# Side-chain edits in a nanobody against carboxymethylenebutenolidase

A helix-borne phenylalanine, flanked by a valine and two arginines, marked the site studied on this Streptomycetaceae carboxymethylenebutenolidase. Nearby loops contributed a tryptophan, an aspartate and a proline. Every structure and binding outcome described here was computed, not measured.

Target sequence: MDRNGQAERGRWVRPSGGGVQVYAATPPRPERPRATVVVGMELFGVTAWVRVACDRLAAAGYAALAPDFYGRAAERAELPYDDAGRVEGFRLLGTVTADQVVADTAAALGLGAELGAGPGRAFVGFSVGGHLGLLAGTRLPLDVVAACYPGWTLEGDTPLADNVPPLSPAGAAALAAHGTAVLGLVGSEDQLVPPAQWSRIADRLTDTRTPHELVTYPGVPHGFLCADRPASFRPAETEDAWSRILATLATLPA

Starting nanobody: DVQLVESGGGLVQAGGSLRVSCAASGRTSRLKSVGWFRQAPGKEREFVAAIFFSLGFMYYADSVKGRFTISRDSAKNTVYLQMNSLKPEDTAVYYCAAATTYDFTNFLLTKGYDYWGQGTQVTVSS

Modelled complex:
């Protein structure tokens, strides 16, 4: 059962050519998935909340596919929302390379096509998953990346095994060359993605002519979409964020 | 290479506060994290707190959680340990240590760190 008393729609599958499992949720039959949406997990893994996000996208008509990006080191990790979970999450994330993120995303997109999805390709990611979506978009032609509160995107260190900031000048230019539209969502009190950094992200996307919409929610902290973290969760802003995500996904080729 | 110098130790009464500093010099751009350790007479060095620079993450030993705060001033290449509500049991030499990798397996252990300071004495009187 999900948070709303609904049974989970998805199942775990291993795509051909993929090194990790994917949580895959699709629309109710006989509806064909409108497009493929790869879902980027938080630091804590493909948790129950991430699976609810996939189920929500499936209910909206998409093939929603969340790769288990930690799966080479720990299959189906679901980490607690506390300091111990953050320590283990960073340890696992430190084993993940940029090439693996790209390969696992490509395998998930391939699975979406096998499930009969239309040609649109999107990535919707949360926290770490927002970072991973931007990274994937620099290497794969994605139509849309929705990056919710993405950390470590510009310069400096990333927590991945290789240090590849996705919004370097070259990375942002690659998104533009792919024709990728970026939706960015952040709270103004986010300490991982503070306003000065958010402003620099906007400047970078503008400078490379990457189509984008960046939204800031006043007074809102990091991780505000996650209902399983009540100190961070902001219900009204979460509903607004989902409305924007779905509106952006509606522009995908069918 | 990298040199770490602690300062700010001293004598303080129980219930008081003290801030110790760890100033880094040399090739400090290589540093990813700083940990504080402490050693009471006749005991092994024990972990106190760590800060992981670009990750926005700090971790505390249970014995100091809620009383101690680790922070960084990157412009000064200095890490601070603010110690409030001090107890006689906090009496120790406090060492800062720095690592050039994010080692989430060993960061609670002295082997997780590449560089060490000389220590600063903190004495808490009852």
């Amino acid at each position: 059962m999900d948070r709303n008393g609904q049974a989970e729609r998805g199942r775990w599958v291993r795509p051909s050519g993929g090194g990790v499992q994917v949580y895959a949720a699709t629309p109710p039959r006989p509806e064909r998935p409108r497009a493929t949406v790869v879902v980027g997990m938080e630091l804590f893994g493909v948790t129950a909340w991430v699976r609810v996000a996939c189920d929500r996208l499936a209910a909206a008509g998409y093939a929603a596919l969340a790769p288990d990006f930690y799966g080479r080191a720990a299959e189906r990790a679901e980490l607690p929302y506390d300091d111990a979970g953050r320590v283990e999450g960073f340890r696992l994330l430190g084993t993940v390379t940029a090439d693996q993120v790209v390969a696992d995303t490509a395998a998930a997109l391939g699975l979406g096509a096998e499930l009969g999805a239309g040609p649109g390709r999107a990535f919707v990611g949360f926290s770490v998953g927002g970072h991973l979506g931007l990274l994937a978009g620099t290497r794969l032609p994605l139509d849309v990346v929705a990056a919710c509160y993405p950390g470590w995107t510009l310069e400096g260190d990333t927590p991945l095994a290789d240090n590849v900031p996705p919004l370097s000048p070259a990375g942002a230019a690659a998104l533009a060359a792919h024709g990728t539209a970026v939706l960015g969502l952040v709270g103004s009190e986010d300490q991982l993605v503070p306003p000065a950094q958010w402003s620099r992200i906007a400047d970078r996307l503008t400078d490379t002519r990457t189509p984008h919409e960046l939204v800031t929610y006043p007074g809102v902290p990091h991780g505000f979409l996650c209902a399983d973290r009540p100190a961070s969760f902001r219900p009204a802003e979460t509903e607004d964020a989902w409305s924007r995500i779905l509106a952006t996904l509606a522009t995908l080729p069918a | 290479d990298v040199q770490l110098v602690e300062s700010g130790g001293g004598l303080v009464q129980a219930g008081g506060s003290l801030r110790v500093s760890c100033a880094a010099s040399g090739r400090t751009s290589r540093l990813k994290s700083v940990g504080w350790f402490r050693q009471a007479p006749g005991k092994e060095r024990e972990f106190v707190a760590a800060i992981f620079f670009s990750l926005g993450f700090m971790y505390y030993a249970d014995s100091v959680k809620g009383r101690f705060t680790i922070s960084r001033d990157s412009a000064k290449n200095t890490v601070y340990l603010q110690m409030n509500s001090l107890k006689p049991e906090d009496t120790a030499v406090y060492y800062c240590a720095a690592a050039t990798t994010y080692d989430f397996t060993n960061f609670l252990l002295t082997k997780g760190y590449d560089y060490w300071g000389q220590g600063t004495q903190v004495t808490v009187s009852s």

Residues were numbered sequentially along each chain, without an antibody numbering scheme. Each design made one nanobody edit to the running best, initially the starting sequence.

## F104→E

F104, in CDR3, packed against V87, F90 and R91 on the target helix. The F104→E variant was predicted to have much lower affinity. No reliable pose emerged. Although glutamate could in principle pair with R91, losing the ring and placing a charge beside hydrophobic side chains probably outweighed that possibility.

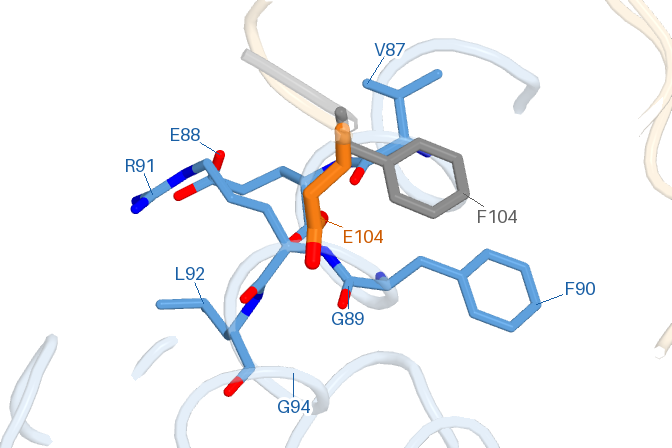
F104→E overlaid on the earlier pose near target V87, F90 and R91, with the old side chain gray, the new one orange and target residues blue. The close-ups each come from a single predicted structure, whose polar contacts are dashed; a bond that most other predictions lack is treated as absent in the text.

## F104→P

The same ring, lying against target V87, F90 and R91, was next replaced with proline. This edit was predicted to hurt binding severely, and the binder's placement was uncertain. Like glutamate, proline lacked a broad aromatic face, and it may also have distorted CDR3.

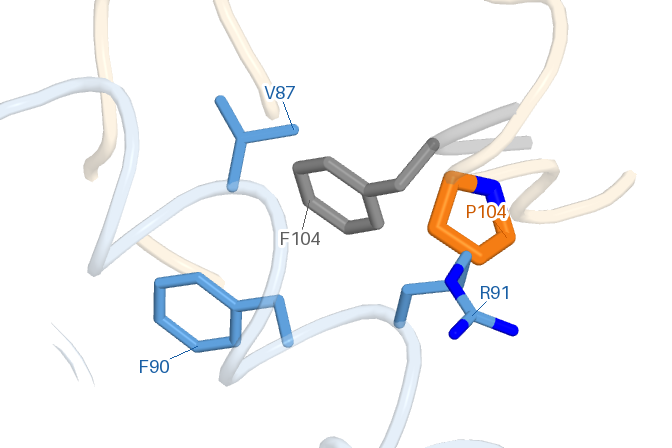
F104→P overlaid on the earlier pose, with target V87, F90 and R91.

## F107→L

F107, also in CDR3, rested on target V87 alone. Following F107→L, the target was expected to be bound far worse than by the running best. No dependable pose was obtained. Hydrophobicity alone seemed insufficient, perhaps because the ring also supported the loop's shape.

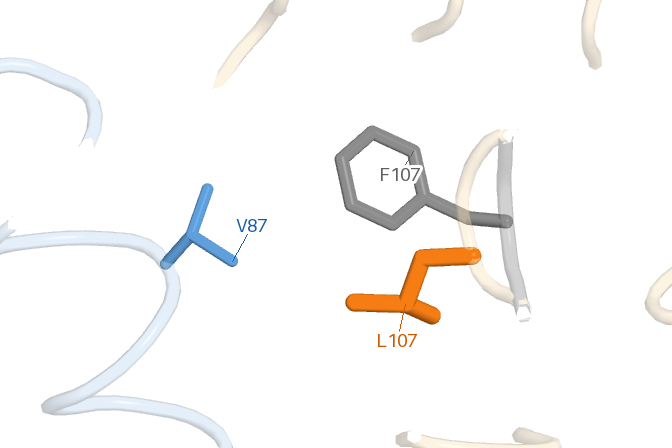
F107→L overlaid on the earlier pose, with target V87.

## Y59→F

Y59, in CDR2, lay against target D83 and V87. Removing its hydroxyl was an affinity-reducing change in the prediction, and left the pose unresolved. The polar tip may have suited the surroundings of D83, although no hydrogen bond to that residue had been identified.

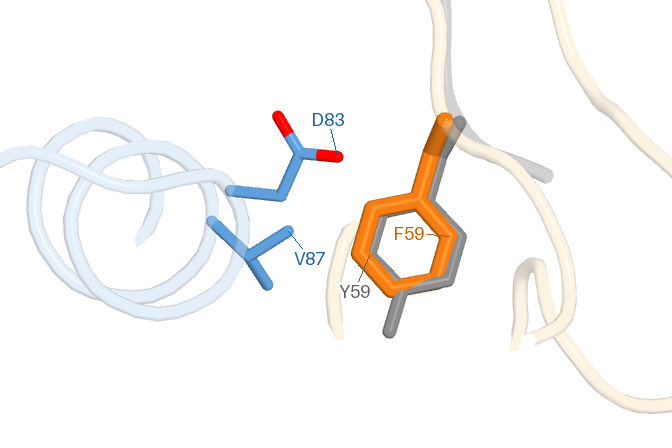
Y59→F beside target D83 and V87.

## L55→F

L55, in CDR2, packed on target F90 and P159, linking the helix and a loop. L55→F was predicted to weaken binding. The complex could not be modelled with confidence, but a rigid ring may have been too bulky for the space leucine occupied.

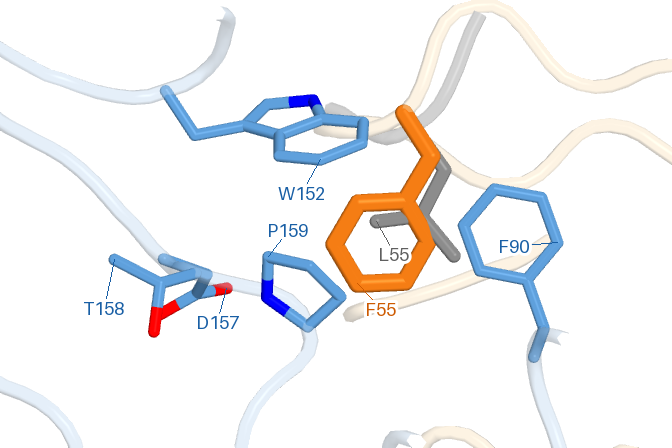
L55→F among target F90, W152, D157, T158 and P159.

## Y59→R

Arginine was then tried in place of the tyrosine touching target D83 and V87. The variant was expected to bind far worse than the running best, and no pose was convincing. Any attraction to D83 apparently failed to compensate for losing the tyrosine's packing on V87.

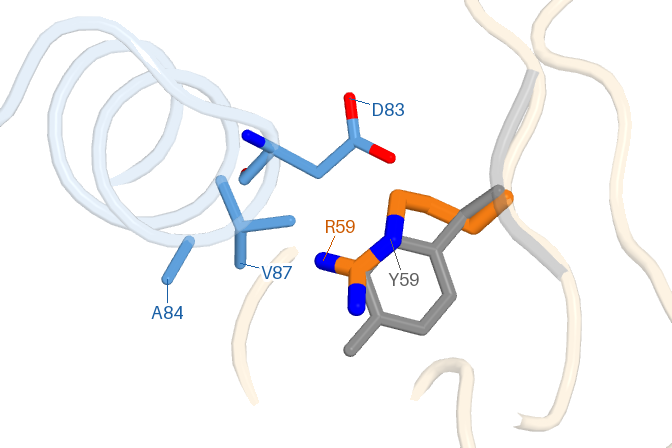
Y59→R overlaid on the earlier pose, with target D83, A84 and V87.

## G56→Y

G56, in CDR2, made no consistent contact with the target. G56→Y was predicted to enhance affinity and became the running best. The tyrosine packed on target Q191 and hydrogen-bonded to it, while binder L55 gained contact with target W152. Extending the interface to another loop probably explained the gain.

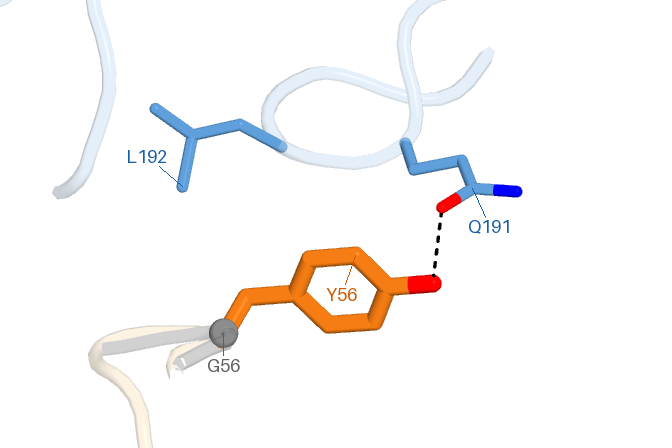
G56→Y beside target Q191 and L192.

## T101→K

T101, in CDR3, likewise had no steady partner on the target. T101→K left predicted binding about the same and was not carried forward. The lysine found no lasting contact either, so its charge presumably had little to act on.

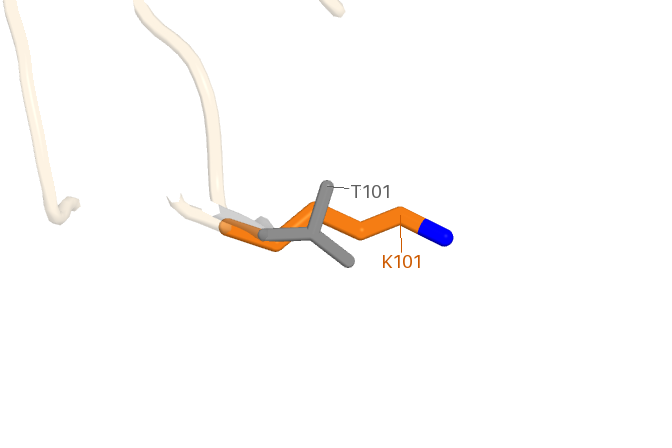
T101→K, with no target residue near enough to be drawn.

## F107→Y

This edit added a hydroxyl to the CDR3 ring resting on target V87. Following F107→Y, the target was expected to be bound worse than by the running best. Packing on V87 persisted, so the contacts did not explain the decline. Together with the leucine result, it suggested a preference for an aromatic ring without a polar tip.

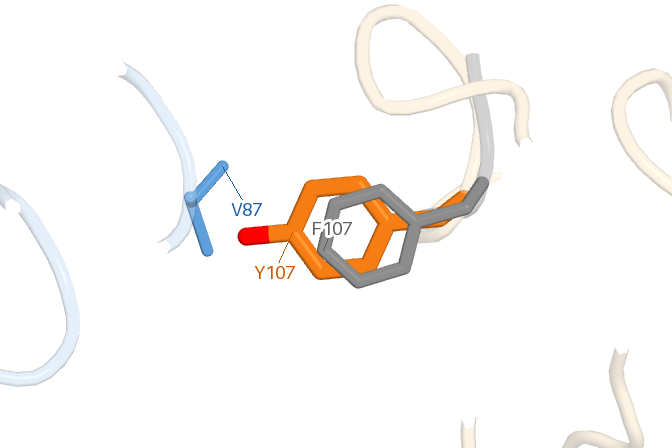
F107→Y beside target V87.

## F57→L

F57, in CDR2, lay across target R86, V87 and F90. The F57→L variant showed a large drop in computed affinity. Leucine touched the same three residues, and binder Y59 gained contact with target A84. However, binder K32 lost its packing on target D157, binder Y102 its hydrogen bond to D157, and binder L55 its packing on target P159. The ring may have helped seat the binder against that loop.

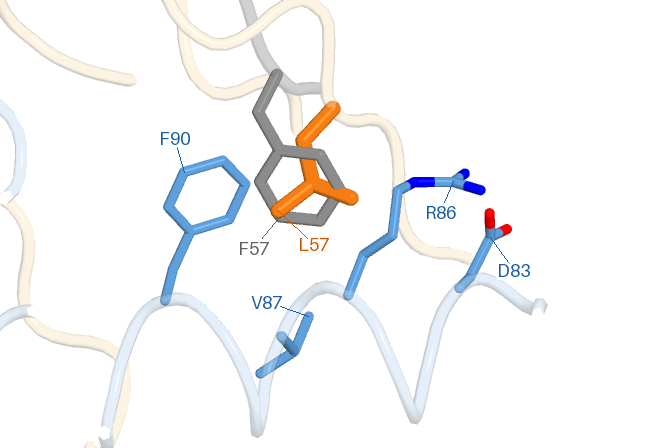
F57→L with target D83, R86, V87 and F90.

## L55→N

In the running best, L55 touched target F90, W152 and P159. Replacing it with asparagine was predicted to hurt binding greatly. The binder adopted a different pose, with N55 against target G156 and hydrogen-bonded to the backbone of target D157. A polar amide was probably a poor match for the hydrophobic cluster that had accommodated leucine.

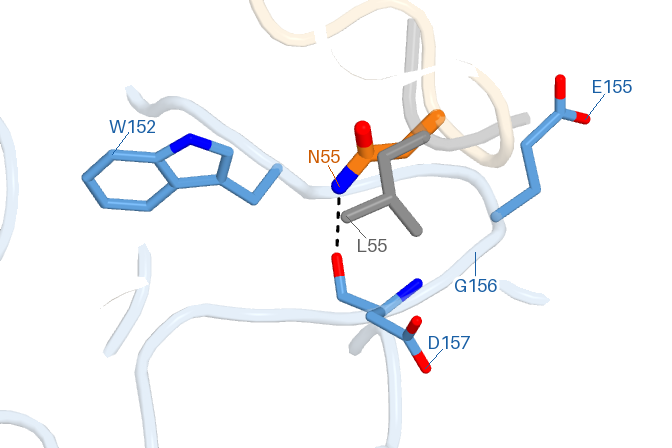
L55→N with the old binder overlaid on the new pose, near target W152, E155, G156 and D157.

## S54→N

S54, in CDR2, formed a backbone hydrogen bond with target W152. Following S54→N, the target was expected to be bound better, and the edit joined G56→Y in the running best. The backbone bond remained, and binder Y56 gained packing on target L192. Three contacts disappeared: the hydrogen bonds from binder Y56 and Y102 to target Q191 and D157, respectively, and the packing of binder L55 on target P159. These mixed changes gave no clear reason for the improvement.

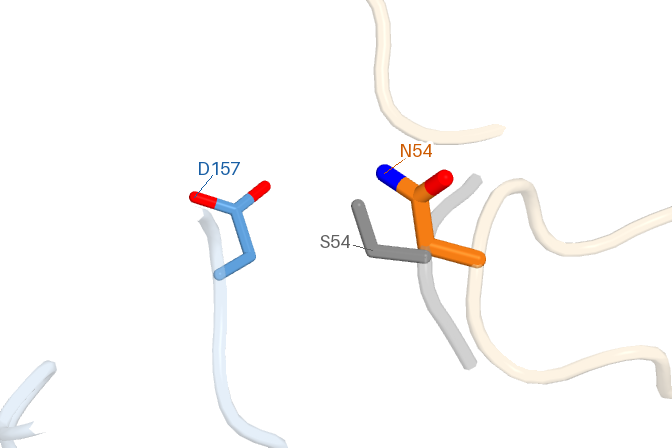
S54→N beside target D157.

## Y59→V

Y59, still against target D83 and V87, was shortened to valine. The change was predicted to reduce affinity. Valine only grazed V87, while binder Y56 recovered its hydrogen bond to target Q191 and lost contact with L192. The three substitutions at position 59 suggested that both tyrosine's reach and its hydroxyl mattered.

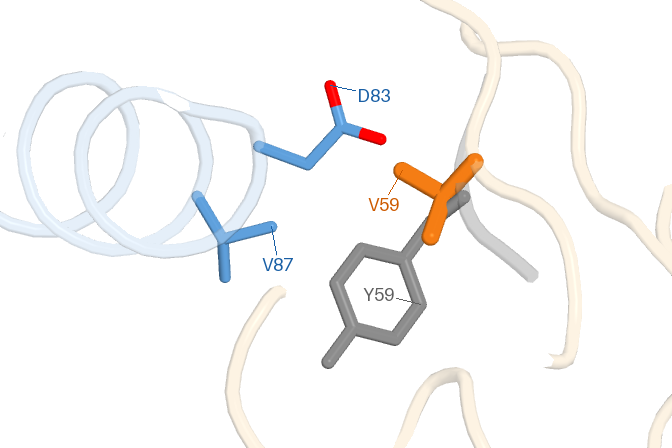
Y59→V beside target D83 and V87.

## Y102→W

Y102, in CDR3, by then only brushed target D157 and T158. Y102→W was predicted to help binding greatly and was carried into the running best. Tryptophan packed on target D157, T158 and P159. Binder L55 regained P159, although binder Y56 lost target L192. The larger indole probably filled space along the loop that tyrosine had left open.

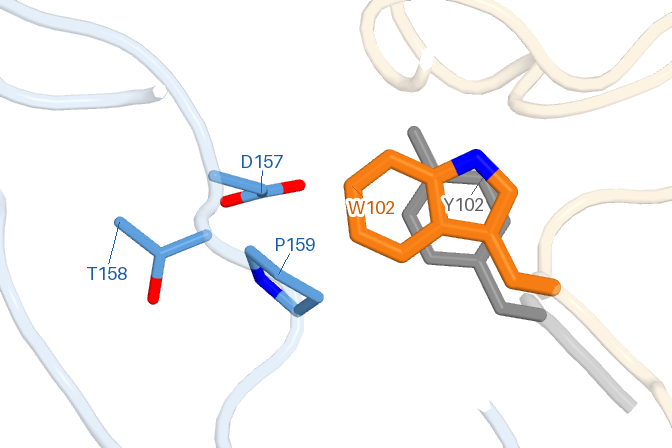
Y102→W beside target D157, T158 and P159.

## F57→E

F57, now touching target D83 as well as R86, V87 and F90, was replaced with glutamate. The variant was expected to bind worse than the running best and was not retained. E57 formed a salt bridge with R86 and packed on F90, but lost D83 and V87. Neither substitute matched the ring, though the ion pair may have made this decline milder than leucine's.

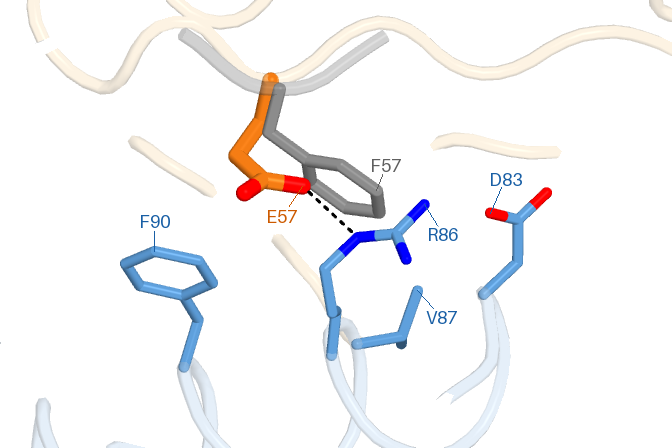
F57→E with target D83, R86, V87 and F90.

## The design combining S54→N, G56→Y and Y102→W

The best design overall carried these three edits. It was predicted to bind far better than the starting nanobody, with a confidently modelled interface.

Final sequence: DVQLVESGGGLVQAGGSLRVSCAASGRTSRLKSVGWFRQAPGKEREFVAAIFFNLYFMYYADSVKGRFTISRDSAKNTVYLQMNSLKPEDTAVYYCAAATTWDFTNFLLTKGYDYWGQGTQVTVSS

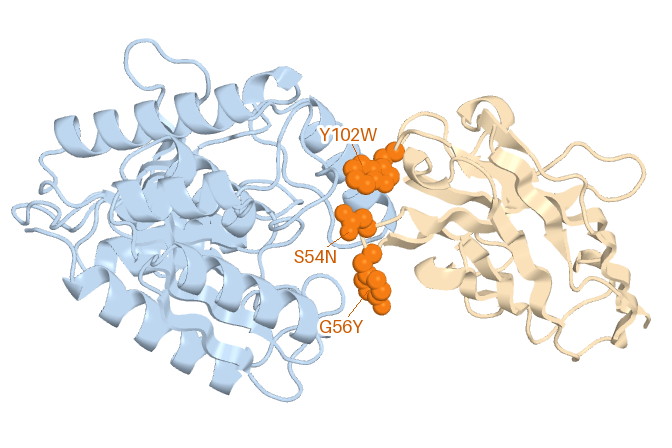
The final complex, with the target pale blue, the binder pale orange and the side chains at 54, 56 and 102 as orange spheres.

## What the target asked of a binder

Along the target helix, the predictions favored aromatic side chains: phenylalanine at binder positions 57, 104 and 107, and tyrosine at 59. All four converged on target V87, and F57 and F104 also covered target F90.

Toward the target loops, they favored leucine at binder position 55, against F90, W152 and P159, and tryptophan at 102, along D157 to P159. Tyrosine at 56 packed on target Q191 and, in the final model, formed a backbone hydrogen bond with target R86. Asparagine was preferred to serine at 54, for unclear reasons. Binder K32, in CDR1, formed a salt bridge with target D157 but was never varied.

The predictions argued against trading the helix-facing rings for smaller or charged side chains, even near an opposite charge. They also disfavored removing the hydroxyl at 59, adding one at 107, and placing a ring or an amide at 55. The largest predicted gain came from enlarging a side chain that had only just reached the target.